# Mutating a minibinder against a fungal lipase-type protein

The target is a fungal lipase-type domain-containing protein from Aspergillaceae.

Target sequence: MQNKLLYLSWLPPFTRSEVISDYKSECKPVQWEEKQIRSLDGTKLAICEGHIPVPYRDHKAVSNPDALQNKDQGKRNPKRKKSVVICYFQGNGGSTPMRLPILSQVLRAIAETSRSTSSSTSSPEVSQYTIAALSYRGYWTSSGRATQSGIEMDAQAFLNWVSETYASPETDLEIIIWGHSLGAAVASSAVSTYIARKHERRNSSNTSNNKPLAPISRLILEAPTSSIKDMLISLYPQKWLPYRYLWPFSWNTWDIKAKMKQMATWRDQSLSQTPNPEATASIPRSLPPIFLLSAEKDEVIPSYVPAQLEQHAKSLGLEIKRKDVLGAMHIEAPLKLDGRKALVQFILNGTSVPRT

Starting binder: DKDLKEFYVNLVKRFKKKTKKWFDKEIEKLEKSGGSKKSKKIIKILKKRKKENMDAFSYLLKNDLVYDEETRKFFNPFLI

In silico complex, binder last:
Amino acid sequence: MQNKLLYLSWLPPFTRSEVISDYKSECKPVQWEEKQIRSLDGTKLAICEGHIPVPYRDHKAVSNPDALQNKDQGKRNPKRKKSVVICYFQGNGGSTPMRLPILSQVLRAIAETSRSTSSSTSSPEVSQYTIAALSYRGYWTSSGRATQSGIEMDAQAFLNWVSETYASPETDLEIIIWGHSLGAAVASSAVSTYIARKHERRNSSNTSNNKPLAPISRLILEAPTSSIKDMLISLYPQKWLPYRYLWPFSWNTWDIKAKMKQMATWRDQSLSQTPNPEATASIPRSLPPIFLLSAEKDEVIPSYVPAQLEQHAKSLGLEIKRKDVLGAMHIEAPLKLDGRKALVQFILNGTSVPRT
Amino acid sequence: DKDLKEFYVNLVKRFKKKTKKWFDKEIEKLEKSGGSKKSKKIIKILKKRKKENMDAFSYLLKNDLVYDEETRKFFNPFLI
């Protein structure tokens, strides 16, 4: 009962019959494909996957002549490609295909911006940008019923699939996480769990033939909600409806502040466990920088929420930058030029962090 | 704003088409399942609601109201 009222996977009424081809004209030139995976408990999940090739510069990596006599054959060695996958976590309503026009605008902007800067210095060697958008259990063509623990399993299986699918001996993979609204909470939970799992998998070399997990380099929180209370109030604003008062009895917490604290605690454990850093080549635990993309006229999320999240992250020493998009309503930040430019800049360069 | 307005034009057009298809499908299911008094009553309600929705979407498109703040607020919950 409570999960049906909280998770709006049944709205609009046609949401489960959506197909990617209905959105094709709004997505050009991005071609989206549906993929299917199994969650950690075997639940069948759908993913929408879209790619855009970007120009990159072939750059001579080394110019040492004596090291290159036998290594002139390095000119014939295949250069490792770099691929970036943006893992998208949707908000509370509708289907994954409904988001594809927005995601396509972002991919087009990435390609356009990469082309205009490819003649400049120091660009990363990224050959492809991909957005992979997860349909949680109970949404669209995904099976099962939406629950917090179920969706948390879905997110981990999704990140495992991305790491396994896009990493190869010939390709370096970087993962960017992007969550909108409810999806920002899913994304925060996913990052917190995945980073710890990646570290544990590397330390457990003798028990599993699992492939190493790719690094998460950036976290994007778009119009985030901080708690289940905020969601219930937003979805059921009429004070006479009992649904807005269910949050004290909720099994669902979706607490971004708690996940930020978990990330900071994990980071701090690595600092306390490295008593002599010059004696080892070990790399300290690092956290992805966070970009908070908020909507100035958000009709769903109270205006104090993004400010509180930013302040909380800063108090934990997390790297965070915020862009508040003027005139934007809850879904509109990446649709407005200023918001889309700031988002793409963060994706390409991480420029939300001051350089000097 | 041009990209945002175009987004909402496409959204309203798509909602109109898909809402019509959904009503047609639900009406067809009830017509096939029998002619009970209750089913016929529900069919009349669905046909009325279909017309009201089609007229409302057409009104928004004809009068260039897809970018109006109240229109955007109506559709946003389906995408949050």
């Amino acid at each position: 009962m409570q999960n049906k009222l909280l998770y709006l996977s049944w709205l609009p009424p046609f949401t489960r019959s959506e197909v990617i081809s209905d959105y094709k004209s709004e997505c050009k030139p991005v071609q989206w494909e549906e993929k299917q995976i199994r969650s950690l408990d075997g639940t069948k999940l759908a993913i929408c996957e879209g790619h855009i090739p970007v120009p990159y510069r072939d750059h001579k990596a080394v110019s040492n002549p004596d090291a290159l006599q036998n290594k002139d054959q390095g000119k014939r060695n295949p250069k490792r490609k770099k691929s970036v996958v943006i893992c998208y976590f949707q908000g509370n309503g509708g289907s994954t295909p409904m988001r594809l026009p927005i995601l396509s605008q972002v991919l087009r902007a990435i390609a356009e911006t990469s082309r205009s800067t490819s003649s400049s210095t120091s660009s990363p060697e990224v050959s492809q940008y991909t957005i992979a958008a997860l349909s949680y259990r109970g949404y669209w063509t995904s099976s099962g019923r939406a629950t917090q623990s179920g969706i948390e399993m879905d997110a981990q299986a999704f990140l495992n699939w991305v790491s396994e699918t896009y990493a190869s001996p010939e390709t370096d993979l970087e993962i960017i996480i992007w969550g909108h609204s409810l999806g920002a909470a899913v994304a925060s939970s996913a990052v917190s769990t995945y980073i710890a799992r990646k570290h544990e998998r590397r330390n457990s070399s003798n028990t599993s033939n699992n492939k190493p997990l790719a690094p998460i380099s950036r976290l994007i929180l778009e119009a985030p909600t901080s708690s289940i209370k905020d969601m219930l109030i937003s979805l059921y604003p009429q004070k006479w409806l009992p649904y807005r008062y269910l949050w004290p009895f909720s099994w669902n917490t979706w607490d971004i502040k708690a996940k930020m604290k978990q990330m900071a605690t994990w980071r701090d454990q690595s600092l306390s466990q490295t008593p002599n850093p010059e004696a080892t080549a070990s790399i300290p635990r690092s956290l992805p920088p966070i970009f908070l993309l908020s909507a100035e006229k958000d009709e769903v999320i109270p205006s104090y929420v993004p400010a509180q999240l930013e302040q909380h992250a800063k108090s934990l020493g997390l790297e965070i930058k915020r862009k508040d998009v003027l005139g934007a309503m809850h879904i509109e930040a990446p649709l407005k030029l200023d918001g889309r430019k700031a988002l793409v800049q963060f994706i390409l360069n991480g420029t939300s962090v001051p350089r000097t | 704003d041009k990209d945002l307005k175009e987004f909402y034009v496409n959204l309203v057009k798509r909602f109109k088409k898909k809402t019509k298809k959904w009503f047609d499908k639900e009406i067809e299911k009830l017509e096939k399942s029998g002619g009970s008094k209750k089913s016929k009553k529900i069919i009349k309600i669905l046909k009325k609601r279909k017309k009201e929705n089609m007229d409302a979407f057409s009104y928004l498109l004809k009068n260039d109201l897809v970018y109006d703040e109240e229109t955007r607020k109506f559709f946003n919950p389906f995408l949050i």

All structures and binding outcomes here are computational predictions, and none has been measured.

## Trial 1

Q: Could L4D and F78Q give the binder a tighter hold on the target?

A: No, the predicted hold is far looser, so the starting design remains the baseline, the best so far. Binder L4 rests against target E332 and L335, and binder F78 against target L11 and P12. The variant cannot be placed reliably. Polar replacements probably suit these patches poorly, and aspartate may repel E332.

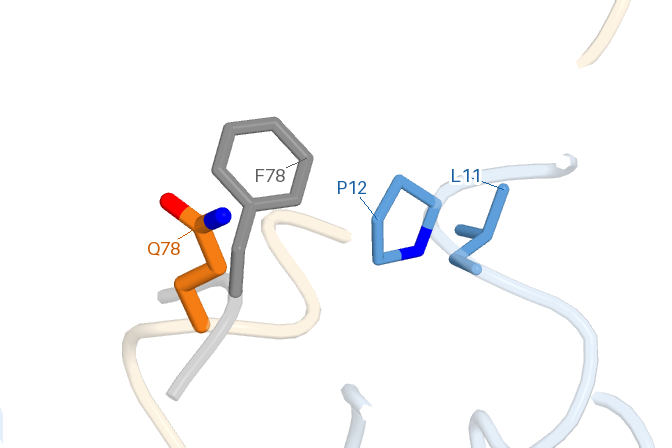
F78Q beside target L11 and P12, with the old side chain gray, the new one orange and target residues blue. The close-ups each come from a single predicted structure, whose polar contacts are dashed; some don't hold up in repeat predictions, and the text doesn't count them.

## Trial 2

Q: Assume E69L and L79E are introduced. Is binding predicted to drop?

A: Yes, it is predicted to drop sharply, with no dependable pose. In the baseline, binder E69 forms a salt bridge with target K297, while binder loop residue L79 nestles against target M98 and I331. Burying a charge there is probably costly, though the missing bridge may contribute.

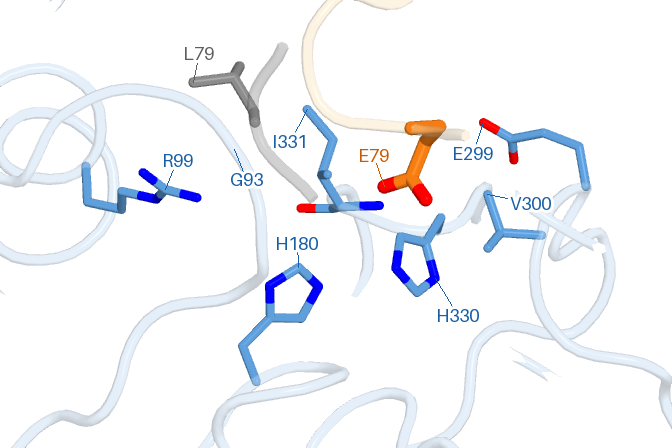
L79E overlaid on the baseline pose, near target R99, E299 and I331.

## Trial 3

Q: Does the F7K, R72N variant show enhanced affinity over the baseline?

A: No, predicted affinity is greatly diminished. Binder F7, in helix 1, covers the hydrophobic target residues P101, I102, I331 and L335. Binder R72, in helix 3, pairs with target E332. The variant's placement is uncertain, but lysine likely suits that greasy patch badly, and asparagine cannot form a salt bridge.

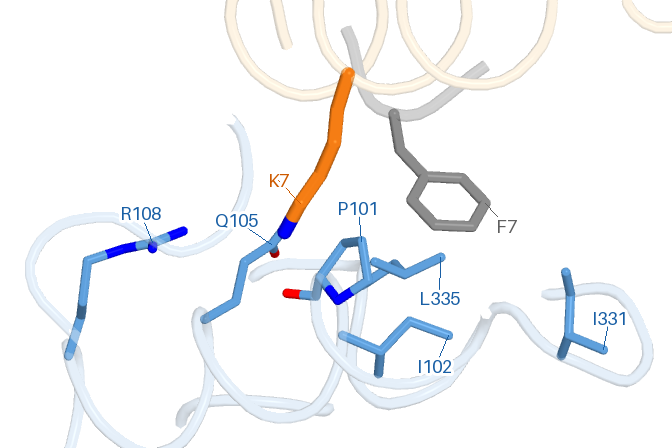
F7K overlaid on the baseline pose, near target P101, I102, I331 and L335.

## Trial 4

Q: Do N10E, F15L and K18M together help, hurt or make no difference?

A: They hurt predicted binding badly, leaving no convincing pose. Along the baseline's helix 1, N10 meets target E26, F15 meets target P12 and F14, and K18 bridges to target E18 and D22. Adding negative charge and removing positive charge plausibly works against this acidic surface.

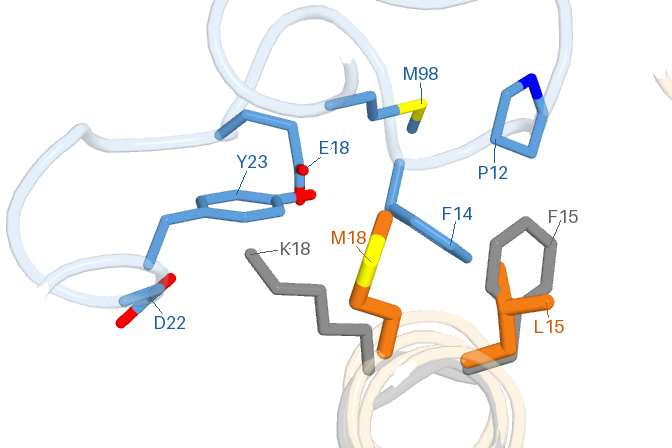
K18M and F15L overlaid on the baseline pose, near target P12, F14, E18 and D22.

## Trial 5

Q: Do D3R, E69M and N76Y reduce the binder's affinity?

A: Yes, computed affinity falls steeply, and no trustworthy complex emerges. Binder D3 and E69 ordinarily pair with target R340 and K297, and binder N76 hydrogen-bonds to target E299. Arginine may repel R340 and tyrosine may crowd its site, but the effects cannot be separated.

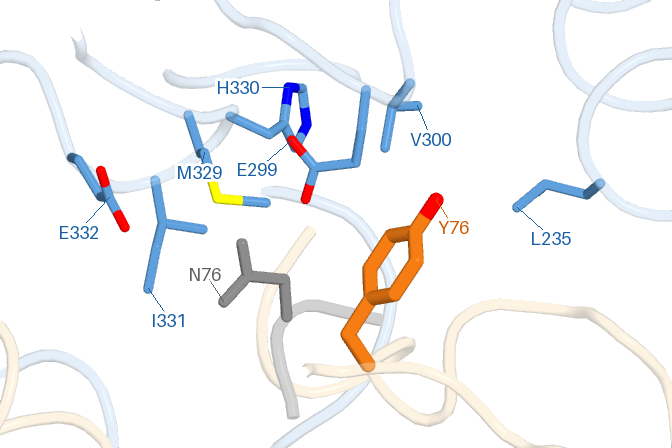
N76Y among target E299, M329, H330 and I331.

## Trial 6

Q: Could L4F, F7G and Y8F tighten the binder's hold?

A: No, the modelled hold is much looser, with no settled pose. Glycine removes binder F7's ring from the hydrophobic patch and may destabilize helix 1. Y8F removes the hydroxyl that presumably supplies the hydrogen bond to target E332, while L4F adds bulk nearby.

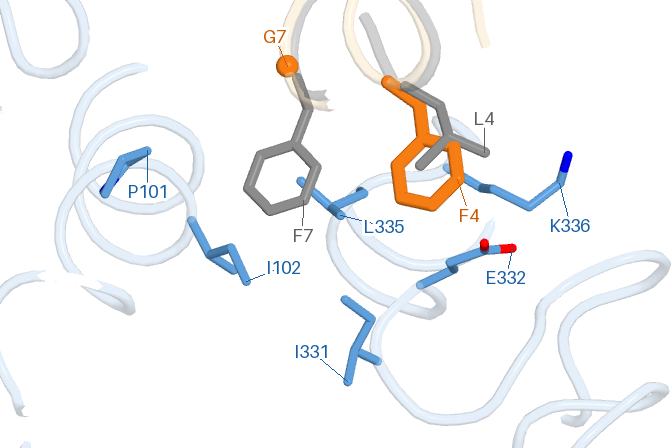
F7G and L4F overlaid on the baseline pose, near target P101, I102, E332 and L335.

## Trial 7

Q: Assume K17R and T19W are introduced. Is binding predicted to drop?

A: No, it is predicted to rise, and both mutations enter the baseline. In helix 1, binder T19 only grazes target F14, whereas tryptophan lies against target P13 and F14. Binder position 17 goes from no lasting contact to brushing target D22. The broader nonpolar contact is the likelier cause, although neither mutation is tested alone.

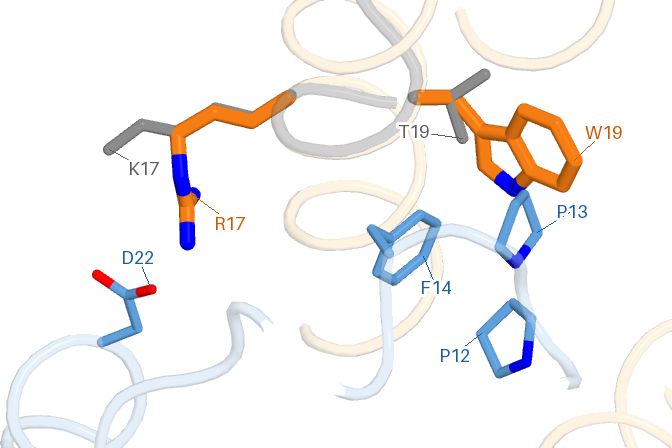
T19W and K17R beside target P12, P13, F14 and D22.

## Trial 8

Q: Does the L4A, E69P variant show enhanced affinity over the baseline?

A: No, predicted affinity is much diminished, and the binder has no reliable placement. Alanine shortens the side chain facing target E332 and L335, while proline replaces one touching target M329. Lacking a backbone amide hydrogen, proline may disturb helix 3, but this trial cannot assign blame.

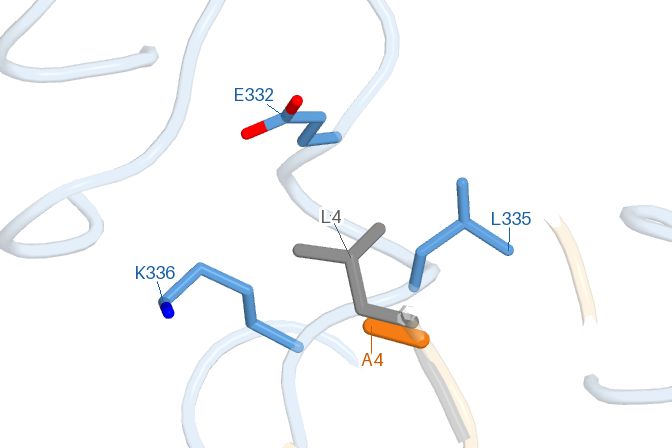
L4A overlaid on the baseline pose, near target E332, L335 and K336.

## Trial 9

Q: How does K18F with I80Y rate: helpful, harmful or neutral?

A: Very harmful to predicted binding, with no credible pose. Phenylalanine cannot keep binder K18's salt bridges to target E18 and D22. The binder's terminal I80 sits against target H330 and I331 and makes backbone hydrogen bonds to target N92 and R99, an arrangement that bulkier tyrosine might upset.

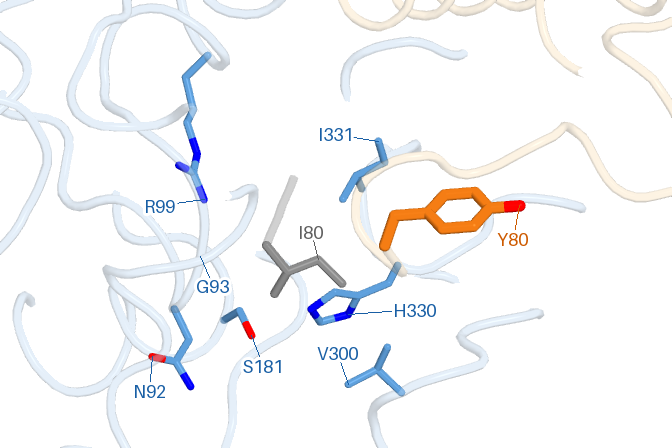
I80Y overlaid on the baseline pose, near target N92, R99, H330 and I331.

## Trial 10

Q: Do Y8N and K18E reduce affinity for the target?

A: Yes, modelled affinity decreases greatly, and the new contacts are uncertain. Asparagine is probably too short to reproduce binder Y8's hydrogen bond to target E332. K18E reverses the charge facing target E18 and D22, likely turning attraction into repulsion.

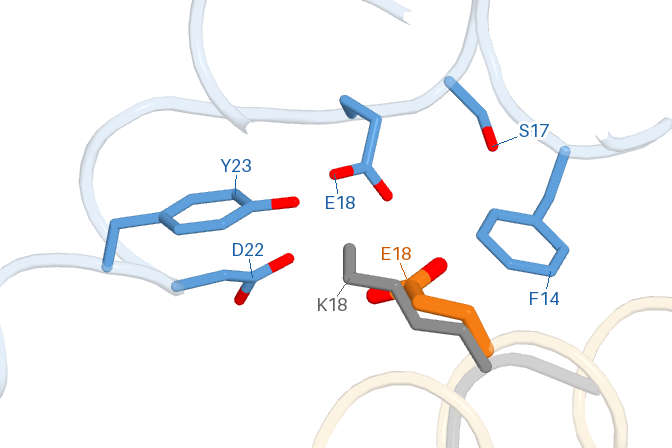
K18E overlaid on the baseline pose, near target F14, E18 and D22.

## Trial 11

Q: Could D3L and L4W give the binder a tighter hold?

A: No, a far looser hold is expected, with no well-defined pose. Leucine cannot maintain binder D3's salt bridge to target R340. Tryptophan may also be too large for the space binder L4 occupies beside target E332 and L335.

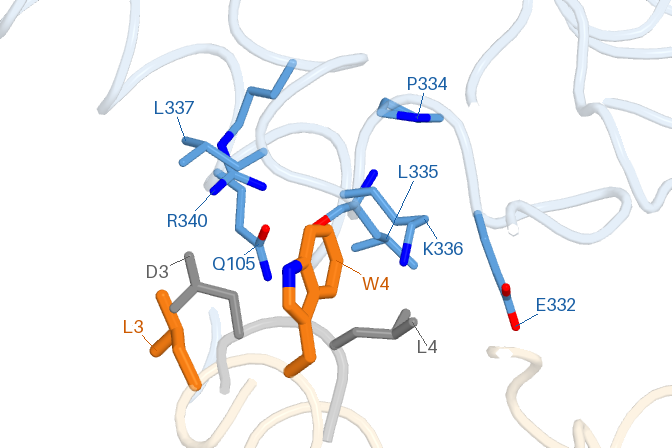
L4W and D3L overlaid on the baseline pose, near target E332, L335 and R340.

## Trial 12

Q: Assume L4A and P77S are introduced. Is binding predicted to drop?

A: No, it is predicted to rise, and both are carried forward. Binder A4 only skims target L335, and neither residue at binder position 77 makes steady contact. Elsewhere, binder Y67 gains a hydrogen bond to target K336, and binder I80 a backbone hydrogen bond to target S181. Binder L79 trades its hydrogen bond to target R99 for packing.

Removing proline from helix 3 may let the tail settle differently. Since L4A is tolerated here, E69P becomes the likelier culprit in trial 8.

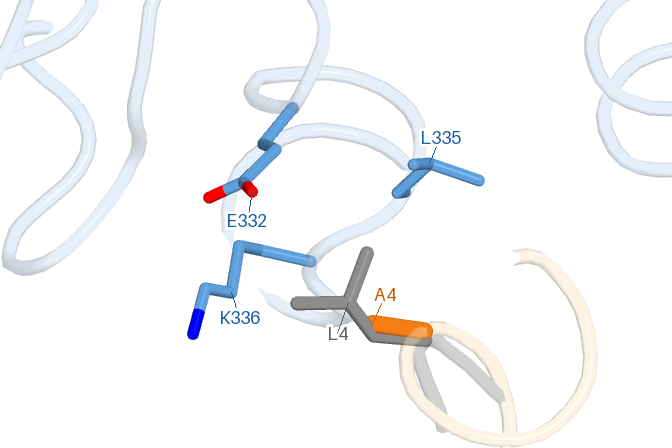
L4A beside target E332, L335 and K336.

## Trial 13

Q: Does the F7V, N10R, W19V variant show enhanced affinity over the baseline?

A: No, computed affinity is greatly diminished. Binder V7 keeps target L335 but loses P101, I102 and I331. Binder V19 keeps target F14 but loses P12 and P13. Binder R10 still meets target E26. Valine is hydrophobic, yet apparently too small to span either patch.

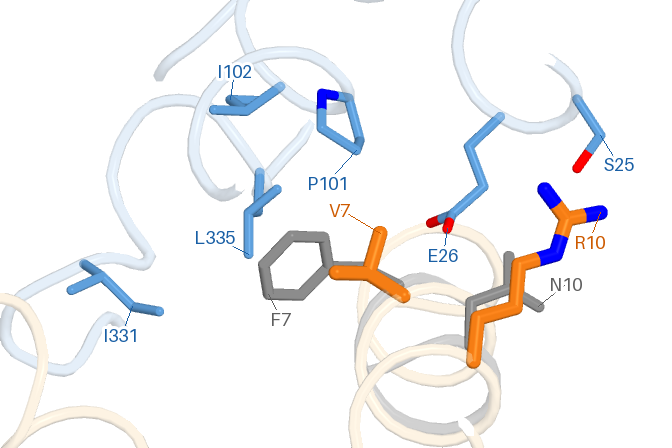
F7V and N10R near target E26, P101, I102 and L335.

## Trial 14

Q: Do V9K, L60I and S77M help, hurt or make no difference?

A: They help predicted binding, and all three join the baseline. These positions, in helices 1, 2 and 3 respectively, have no persistent target contact before or after. Binder Y8 gains packing against target I331, but the contacts do not clearly explain the improvement.

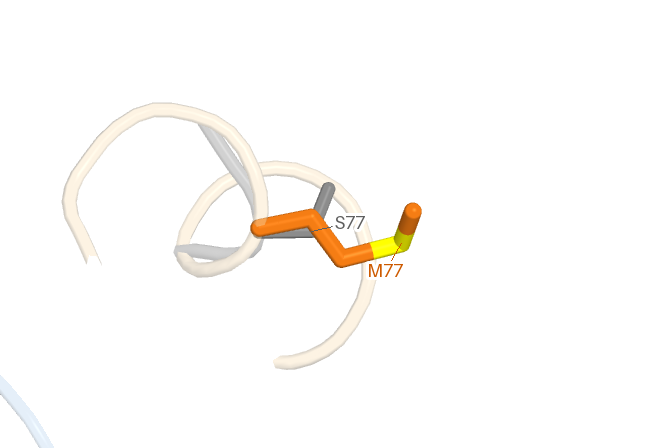
S77M, with no target residue close enough to draw.

## Trial 15

Q: Do W19V and R72I reduce the binder's affinity?

A: Yes, predicted affinity decreases sharply. Binder V19 again loses target P13, while binder I72 keeps target M329 but gives up the salt bridge to target E332. Binder Y67 replaces Y8 as E332's hydrogen-bond partner, and binder R14 loses its hydrogen bond to target Y23. Reduced packing and lost charge pairing may both matter.

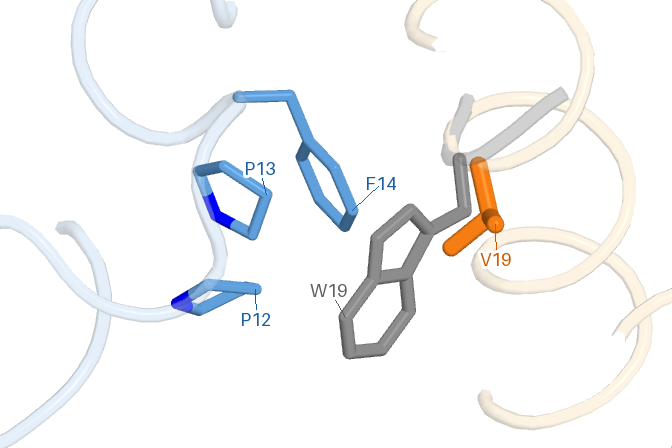
W19V beside target P12, P13 and F14.

## Trial 16

Q: Could K18N and F78V tighten the hold on the target?

A: No, the predicted hold is looser, so the baseline stands. Binder N18 still touches target F14 and hydrogen-bonds to target E18, but the salt bridges disappear. Binder V78 only brushes the target, losing the packing against target L11 and P12 and the backbone hydrogen bond to target G94. Either loss could explain the decline.

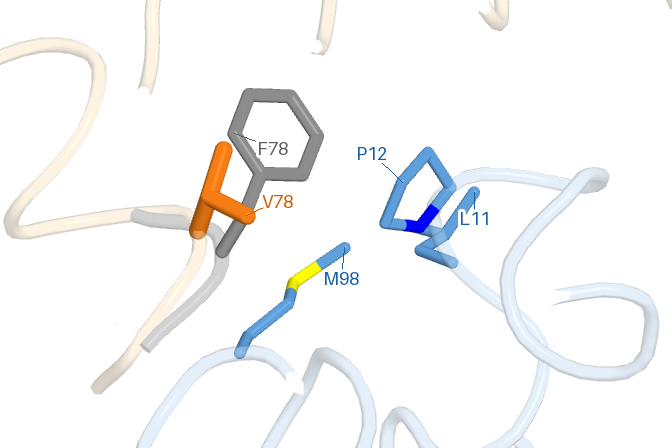
F78V beside target L11, P12 and M98.

## What this target wants from a binder

The best design comes from trial 14 and is predicted to bind far better than the start. It carries L4A, V9K, K17R, T19W, L60I and P77M.

Final binder: DKDAKEFYKNLVKRFKRKWKKWFDKEIEKLEKSGGSKKSKKIIKILKKRKKENMDAFSYILKNDLVYDEETRKFFNMFLI

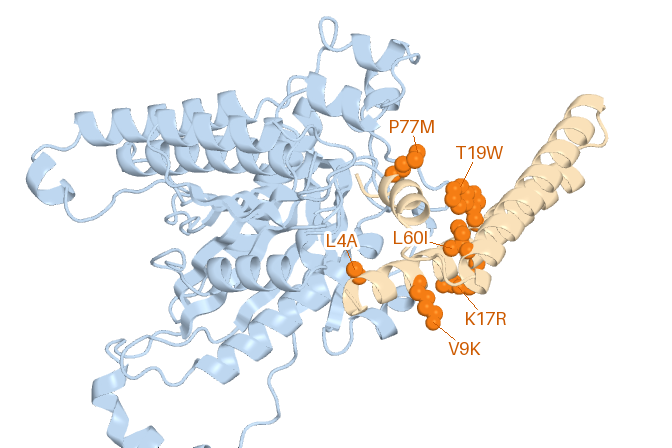
The final complex, with the target pale blue, the binder pale orange and side chains that differ from the start as orange spheres.

The predictions favor large aromatic side chains on the target's nonpolar patches: binder F7 against P101, I102, I331 and L335, and binder F15, W19 and F78 along the target loop from L11 to F14. They also favor keeping the binder's aliphatic tail, L79 and I80.

Around these, they favor complementary polar groups. Binder K18 pairs with target E18 and D22, binder R72 and Y8 engage target E332, and binder D3 pairs with target R340. Alanine suffices at binder position 4, and the best designs have serine or methionine at 77.

The predictions argue against shrinking the aromatics, placing charges on hydrophobic patches, breaking these salt bridges or putting proline in helix 3. Because every trial combines mutations, each preference for a single position remains an inference.